Side-chain requirements of a nanobody directed at an S1 motif domain

The starting design is a 126-residue nanobody (VHH) that sits with all three of its complementarity-determining regions (CDRs) against the S1 motif domain of polyribonucleotide nucleotidyltransferase from Sorangium cellulosum. The structures and binding effects described here are all computed, and none is measured.

Target sequence: GATYKGTVKRITDFGAFVEILPNTDGLLHISEMAHTRVERVEDVVKEGDSLDVKVLSVDREGKIRLSRR

Starting design: AVQLQASGGGFVQPGGSLRLSCAASGFYVDYYSMGWFRQAPGKEREFVSAIRPLSGSTYYADSVKGRFTISRDNSKNTVYLQMNSLRAEDTATYYCARENPLNYGGRMTEKDVDVWGQGTQVTVSS

Predicted starting complex, target first:
């Protein structure tokens, strides 16, 4: 559950890729952006935004799940 | 709890149709790639169809393309598989699946699934 200041690098319709350390990105999935339903990712984050995120998990391939919740 | 409940299977004659339903709880179905797999006796589980998050772009295995249609109803939090022109080789247990969002990309594979529904049997026979 470590918390990082991340920078939004890319927006997709299912989430955002956030750089939390140099050359280290995680996925902030749309389900992790708010406690309520989010209609579109671009309504709550934009490229270049600085966000406080926490690491939920790292999978077997090193892919990182992030959360704002 | 996150759950998928598949239903709608049954016995049907060749050339017939069935619609499978996959009701989800604990998450919004349009936030994830959702899909259908099937497994015939003695065979490995194989990909049938998938629908992408939000945009709703659809994908089909070659063996079902043009005959099956995946769709979803977000107000009912349910994914459907409309199966037309059924053939004996479509006989299988059909499984609803949710893709692990970390495995985003092209075609959903069995290893990309993080939630499986229980199967529903489809039997196509004279």
């Amino acid at each position: 559950g470590a918390t990082y200041k991340g920078t939004v690098k890319r927006i997709t319709d299912f989430g955002a890729f956030v750089e939390i350390l140099p050359n280290t990105d995680g996925l902030l999935h749309i389900s992790e952006m708010a406690h309520t339903r989010v209609e579109r990712v671009e309504d709550v984050v934009k490229e270049g935004d600085s966000l406080d995120v926490k690491v939920l998990s790292v999978d077997r391939e090193g892919k990182i799940r992030l959360s704002r919740r | 709890a996150v759950q998928l409940q598949a239903s709608g299977g049954g016995f049907v004659q060749p050339g017939g149709s069935l619609r499978l339903s996959c009701a989800a709880s604990g998450f919004y179905v349009d936030y994830y790639s959702m899909g259908w797999f099937r497994q015939a006796p003695g065979k490995e589980r194989e990909f049938v169809s998938a629908i992408r998050p939000l945009s709703g772009s659809t994908y089909y295995a070659d063996s079902v393309k043009g005959r099956f249609t995946i769709s979803r109803d977000n107000s009912k939090n349910t994914v459907y598989l409309q199966m037309n022109s059924l053939r004996a080789e479509d006989t299988a247990t059909y499984y609803c699946a949710r893709e692990n969002p970390l495995n985003y990309g092209g075609r959903m594979t069995e290893k990309d699934v993080d939630v499986w529904g229980q199967g529903t049997q489809v039997t196509v026979s004279s």

Numbering runs sequentially along each chain and follows no antibody scheme, and residues belong to the binder unless labelled as the target's. In CDR1, Y28 and D30 meet target R37, while Y31 and Y32 lie around target H29 and the loop that follows it. In CDR2, P53 and L54 rest on target loop residues F14 and D13, respectively. In CDR3, P101 and L102 together cover target strand residues L27, H29, K63 and R65, and Y104 lies against target F14 and F17. Each variant is compared with the reference, the best design up to that point.

(1) Y28->D replaces the CDR1 tyrosine that leans on target R37. The substitution is predicted to be a large loss for binding. The variant cannot be placed reliably on the target, so its contacts are unknown, but an opposite charge appears to be no substitute for a ring lying against the arginine.

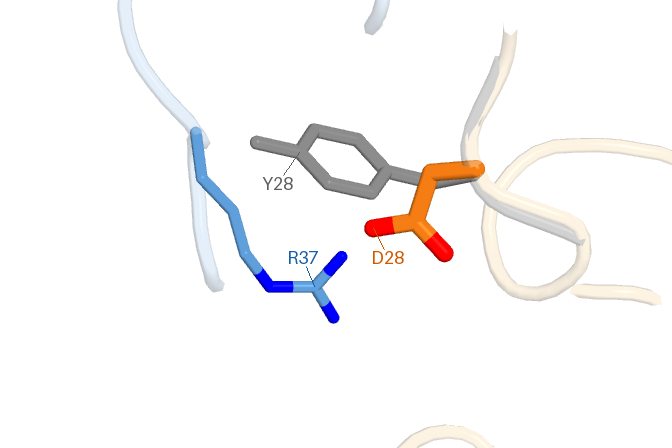
Y28->D laid onto the earlier design's pose, with the old side chain in gray, the new one in orange and target R37 in blue. Only one of the repeated predictions is pictured each time, with dashes for its possible hydrogen bonds; the description keeps to bonds found in a majority of the models.

(2) L54->R changes the CDR2 leucine that rests against target D13. Per the model, binding moves sharply upward, and this variant becomes the reference. R54 retains that contact, reaches target I30 and hydrogen-bonds to the backbone of target E39, while Y104 gains contact with target L27. A long, positive hydrogen-bond donor probably suits this partly acidic surface well enough to offset the like charge of target R37 nearby.

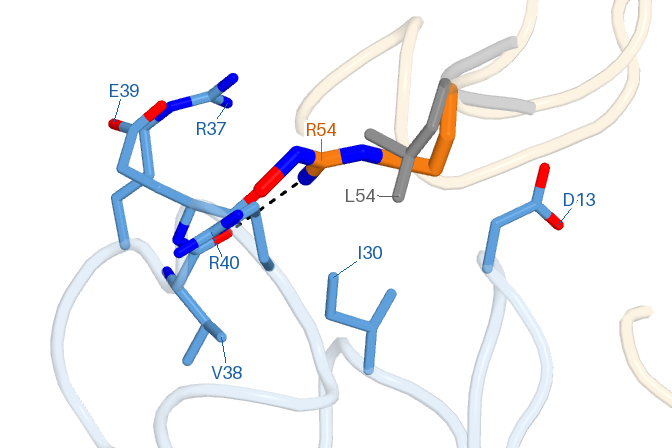
L54->R among target D13, I30, R37, V38, E39 and R40.

(3) S55->R and P101->N alter a CDR2 serine that grazes target D13 and a CDR3 proline set against target H29. Should both be adopted, the target is expected to be held far more weakly. Yet R55 forms a salt bridge with target D13, and N101 keeps target H29 while touching and hydrogen-bonding to target R65. These contacts do not explain the loss, although removing proline may loosen CDR3.

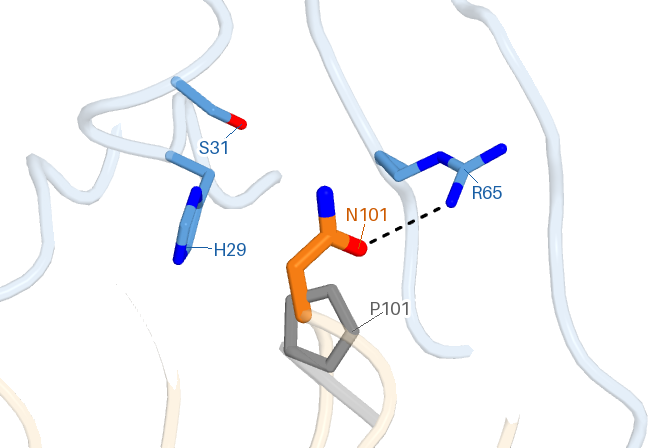
P101->N beside target H29, S31 and R65.

(4) S33->T adds a methyl group to a CDR1 residue with no persistent target contact. The variant is predicted to associate about as readily as the reference, which is retained. Threonine also stays clear of the target, presumably the reason it matters so little.

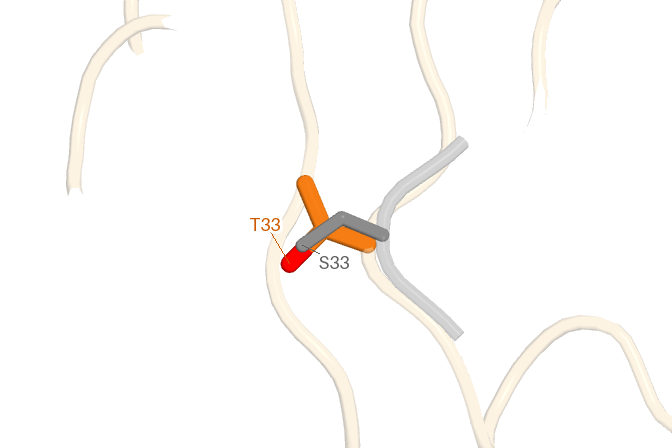
S33->T, with no target residue near enough to be drawn.

(5) Y28->T and P101->S put small hydroxyl side chains where rings meet target R37 and H29, respectively. Computed binding strength seems far lower than for the reference. No dependable bound arrangement emerges. Lost packing at either site could be responsible, and the two effects cannot be separated.

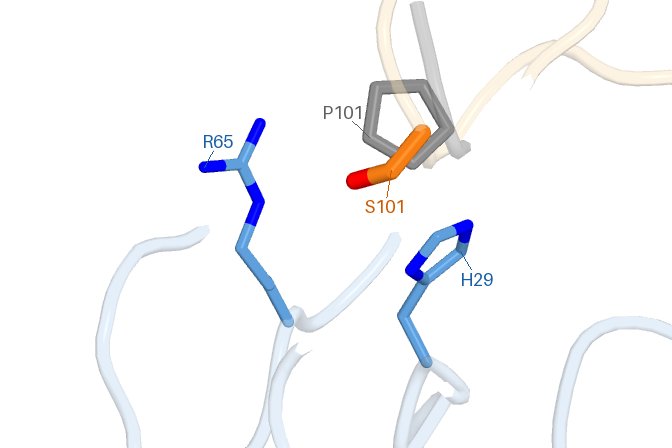
P101->S beside target H29 and R65.

(6) Y32->L replaces a CDR1 tyrosine that, in the reference, lies against target H29 and hydrogen-bonds to target S31. The modelled result is a large loss for binding. Leucine still meets target H29 but cannot make the hydrogen bond, suggesting that hydrophobic contact alone is insufficient here.

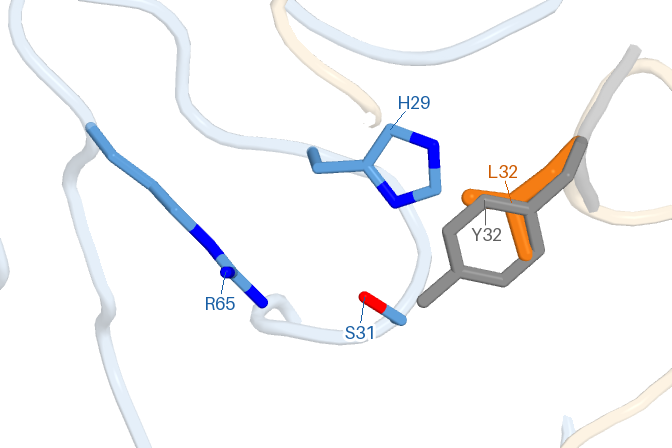
Y32->L with target H29, S31 and R65.

(7) R52->H exchanges a CDR2 arginine that only brushes target F14. Predicted binding moves neither up nor down to any clear degree, and R52 stays. Histidine makes no lasting target contact, so the arginine's glancing one probably contributes little.

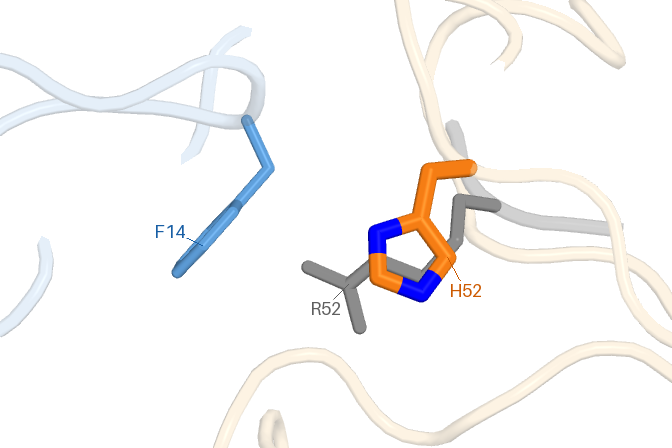
R52->H near target F14.

(8) Y31->D replaces a CDR1 tyrosine that nestles against target I30 and S31, with a backbone hydrogen bond to target H29 and another hydrogen bond to the main chain of target V38. With aspartate, the target is expected to be held far more weakly. The model finds no trustworthy placement for the variant. A short, charged side chain can probably neither fill the tyrosine's space nor match its reach.

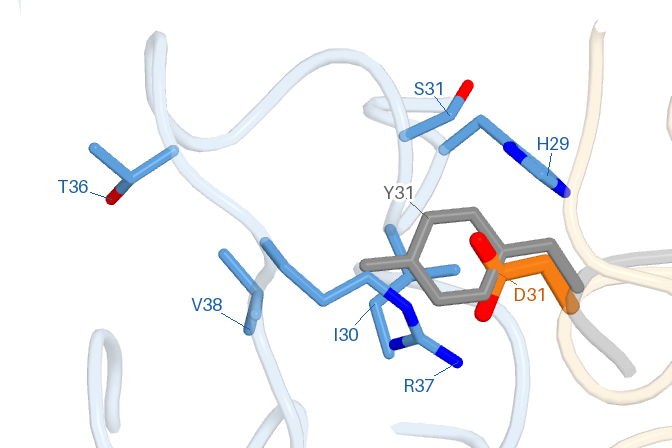
Y31->D with target H29, I30, S31, T36, R37 and V38.

(9) R52->Y and P53->Y introduce adjacent aromatic rings near target F14, which the arginine skims and the proline rests on. The variant is predicted to associate less readily than the reference. Y52 has no stable target contact, whereas Y53 touches target D13 and F14. The added contact leaves the decline unexplained, though the bulky pair may distort CDR2.

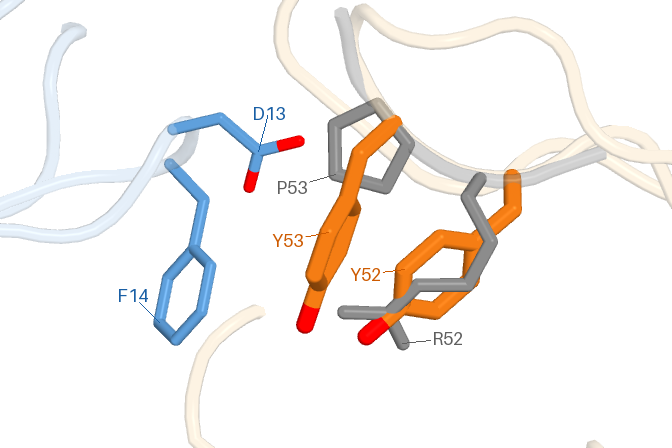
R52->Y and P53->Y beside target D13 and F14.

(10) Y31->S removes the ring that lies along target I30 and S31 and carries a hydroxyl toward target V38. Modelled binding strength seems far lower than for the reference. The bound position is again uncertain. Since serine is neutral, lost bulk and reach account for both this result and that of aspartate better than charge does.

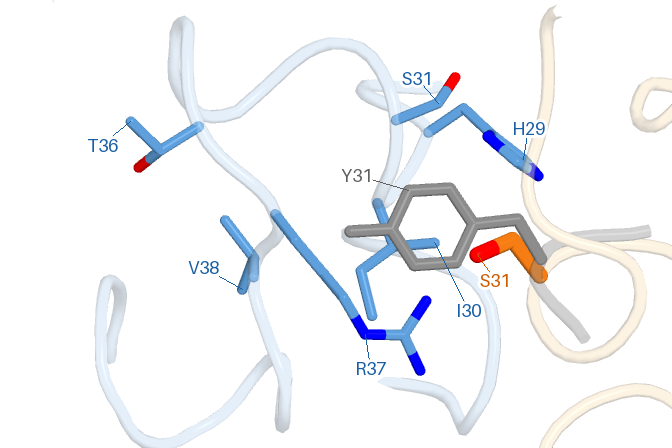
Y31->S with target H29, I30, S31, T36, R37 and V38.

(11) P53->K and N100->D change the proline on target F14 and a CDR3 asparagine without a regular target partner. Together they are a predicted gain for binding, and both enter the reference. K53 stays on target F14 and D100 makes no consistent contact, while R54 now also meets target F14 and Y104 meets target K63. The loops may settle more closely, but neither substitution can be credited alone.

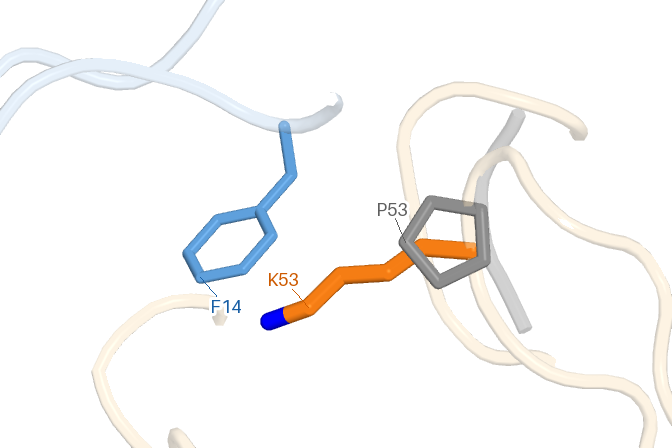
P53->K beside target F14.

(12) G105->D gives an acidic side chain to a CDR3 position that has no sustained contact with the target. Per the model, binding moves upward, and D105 is carried forward. The aspartate finds no direct partner either, although P101 gains contact with target R65. The benefit may be indirect, arising from a less flexible loop or from longer-range attraction to target K63 and R65.

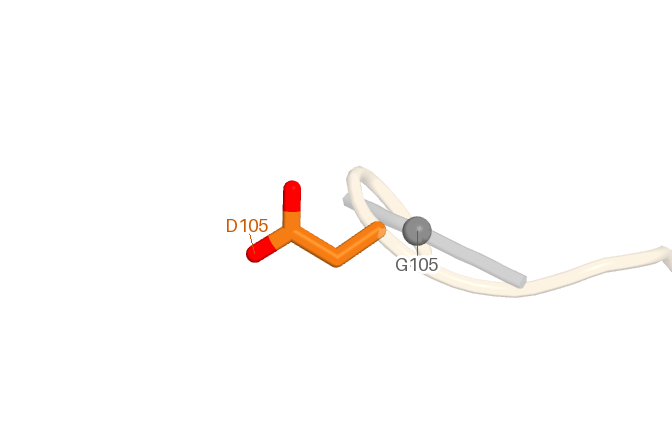
G105->D, with no target residue close enough to be shown.

(13) Y32->R places a positive charge where tyrosine contacts target H29 and hydrogen-bonds to target S31. Should it be adopted, the predicted hold on the target will be far weaker. Arginine scarcely reaches target H29, and the hydrogen bond disappears. Taken with the leucine variant, this suggests a need for tyrosine's combination of ring and hydroxyl.

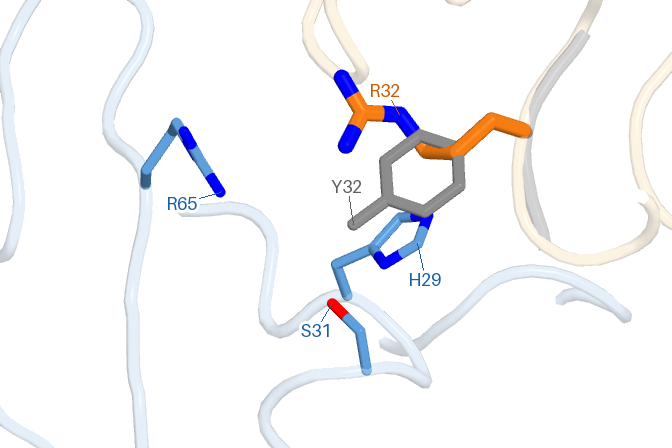
Y32->R with target H29, S31 and R65.

(14) Y104->H shrinks the CDR3 ring that lies against target F14, F17 and K63. The variant is computed to associate far less readily than the reference. Histidine keeps both phenylalanines but loses target K63, and target R65 trades its contact with P101 for a salt bridge with D100. The smaller, more polar ring probably covers this aromatic patch less well.

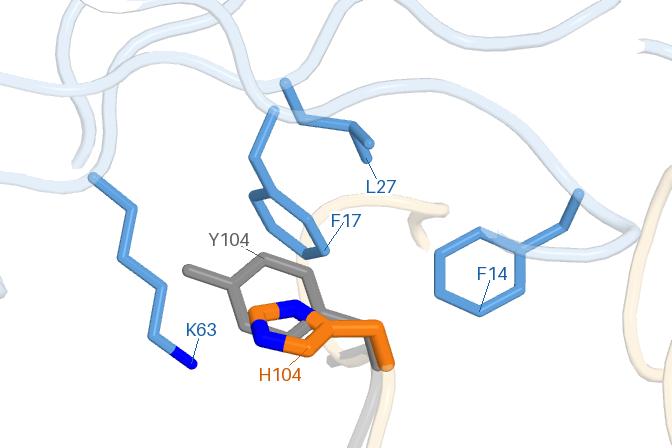
Y104->H among target F14, F17, L27 and K63.

(15) K53->V puts a short, branched side chain in place of the lysine on target F14. Predicted binding strength seems about level with the reference, which keeps K53. Valine has no enduring target contact, and the contacts of Y31 with target R37 and R54 with target F14 lapse, as does the hydrogen bond from Y32 to target S31. A new salt bridge between D100 and target R65 may compensate. Lysine itself thus appears unnecessary for the gain in variant 11.

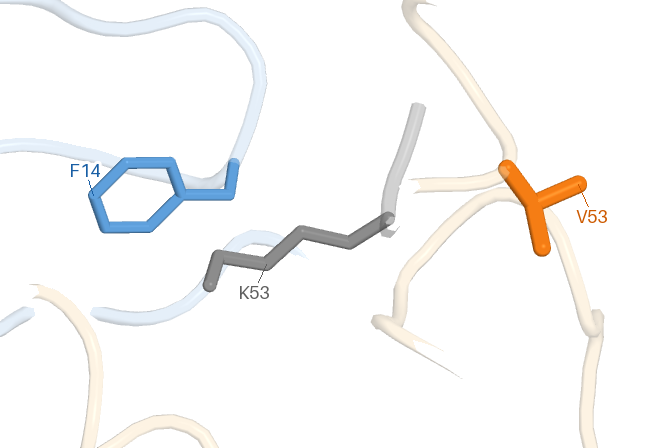
K53->V near target F14.

(16) Y31->W enlarges the ring that now touches target I30, S31 and R37 and hydrogen-bonds to the backbone of target V38. The substitution is a predicted loss for binding. Tryptophan preserves the backbone hydrogen bond to target H29 and the packing against target I30 and S31, but loses target R37 and V38. Target R37 also parts from D30 and is no longer close to R54. Aromatic bulk seems to supply only part of what tyrosine offers.

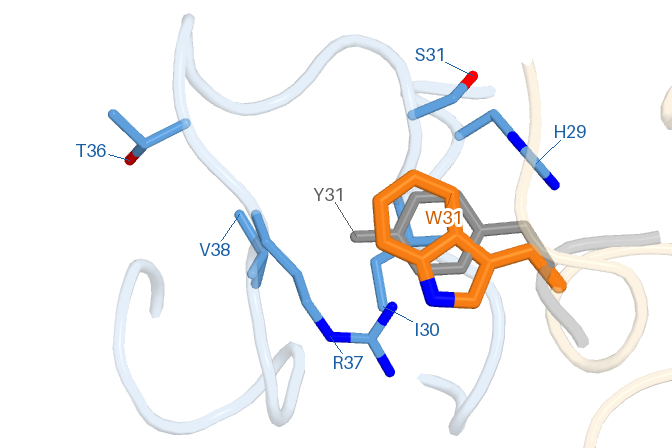
Y31->W with target H29, I30, S31, T36, R37 and V38.

The best design of the series is variant 12, which carries P53->K, L54->R, N100->D and G105->D. Its predicted binding ranks far above that of the starting design, and its interface is modelled with confidence.

Final design: AVQLQASGGGFVQPGGSLRLSCAASGFYVDYYSMGWFRQAPGKEREFVSAIRKRSGSTYYADSVKGRFTISRDNSKNTVYLQMNSLRAEDTATYYCAREDPLNYDGRMTEKDVDVWGQGTQVTVSS

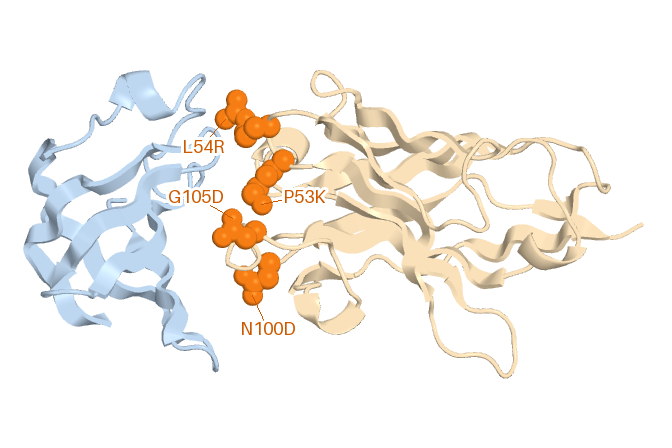
The whole final complex, with the target in pale blue, the binder in pale orange and the side chains that differ from the start as orange spheres.

Against this target, the predictions favor an interface built on tyrosines: Y28 against target R37, Y31 spanning the loop from target I30 to V38, Y32 at target H29 and S31, and Y104 over target F14 and F17. They also favor arginine at position 54, where it can touch target D13 and reach the backbone of target E39. D30, paired with target R37, and L102, lying across the target's strands, belong to the modelled interface, although no variant tests them.

At the margins, the predictions favor aspartate at 105, and aspartate at 100 when introduced with lysine at 53, and they tolerate threonine at 33, histidine at 52 and valine at 53. They argue against replacing the interface tyrosines, even with the other aromatic rings tried, and against paired tyrosines at 52 and 53. P101 is best retained, though it is only ever changed alongside another residue. An added salt bridge does not by itself improve predicted binding, and preserving the packing and hydrogen bonds of the tyrosines appears to matter more.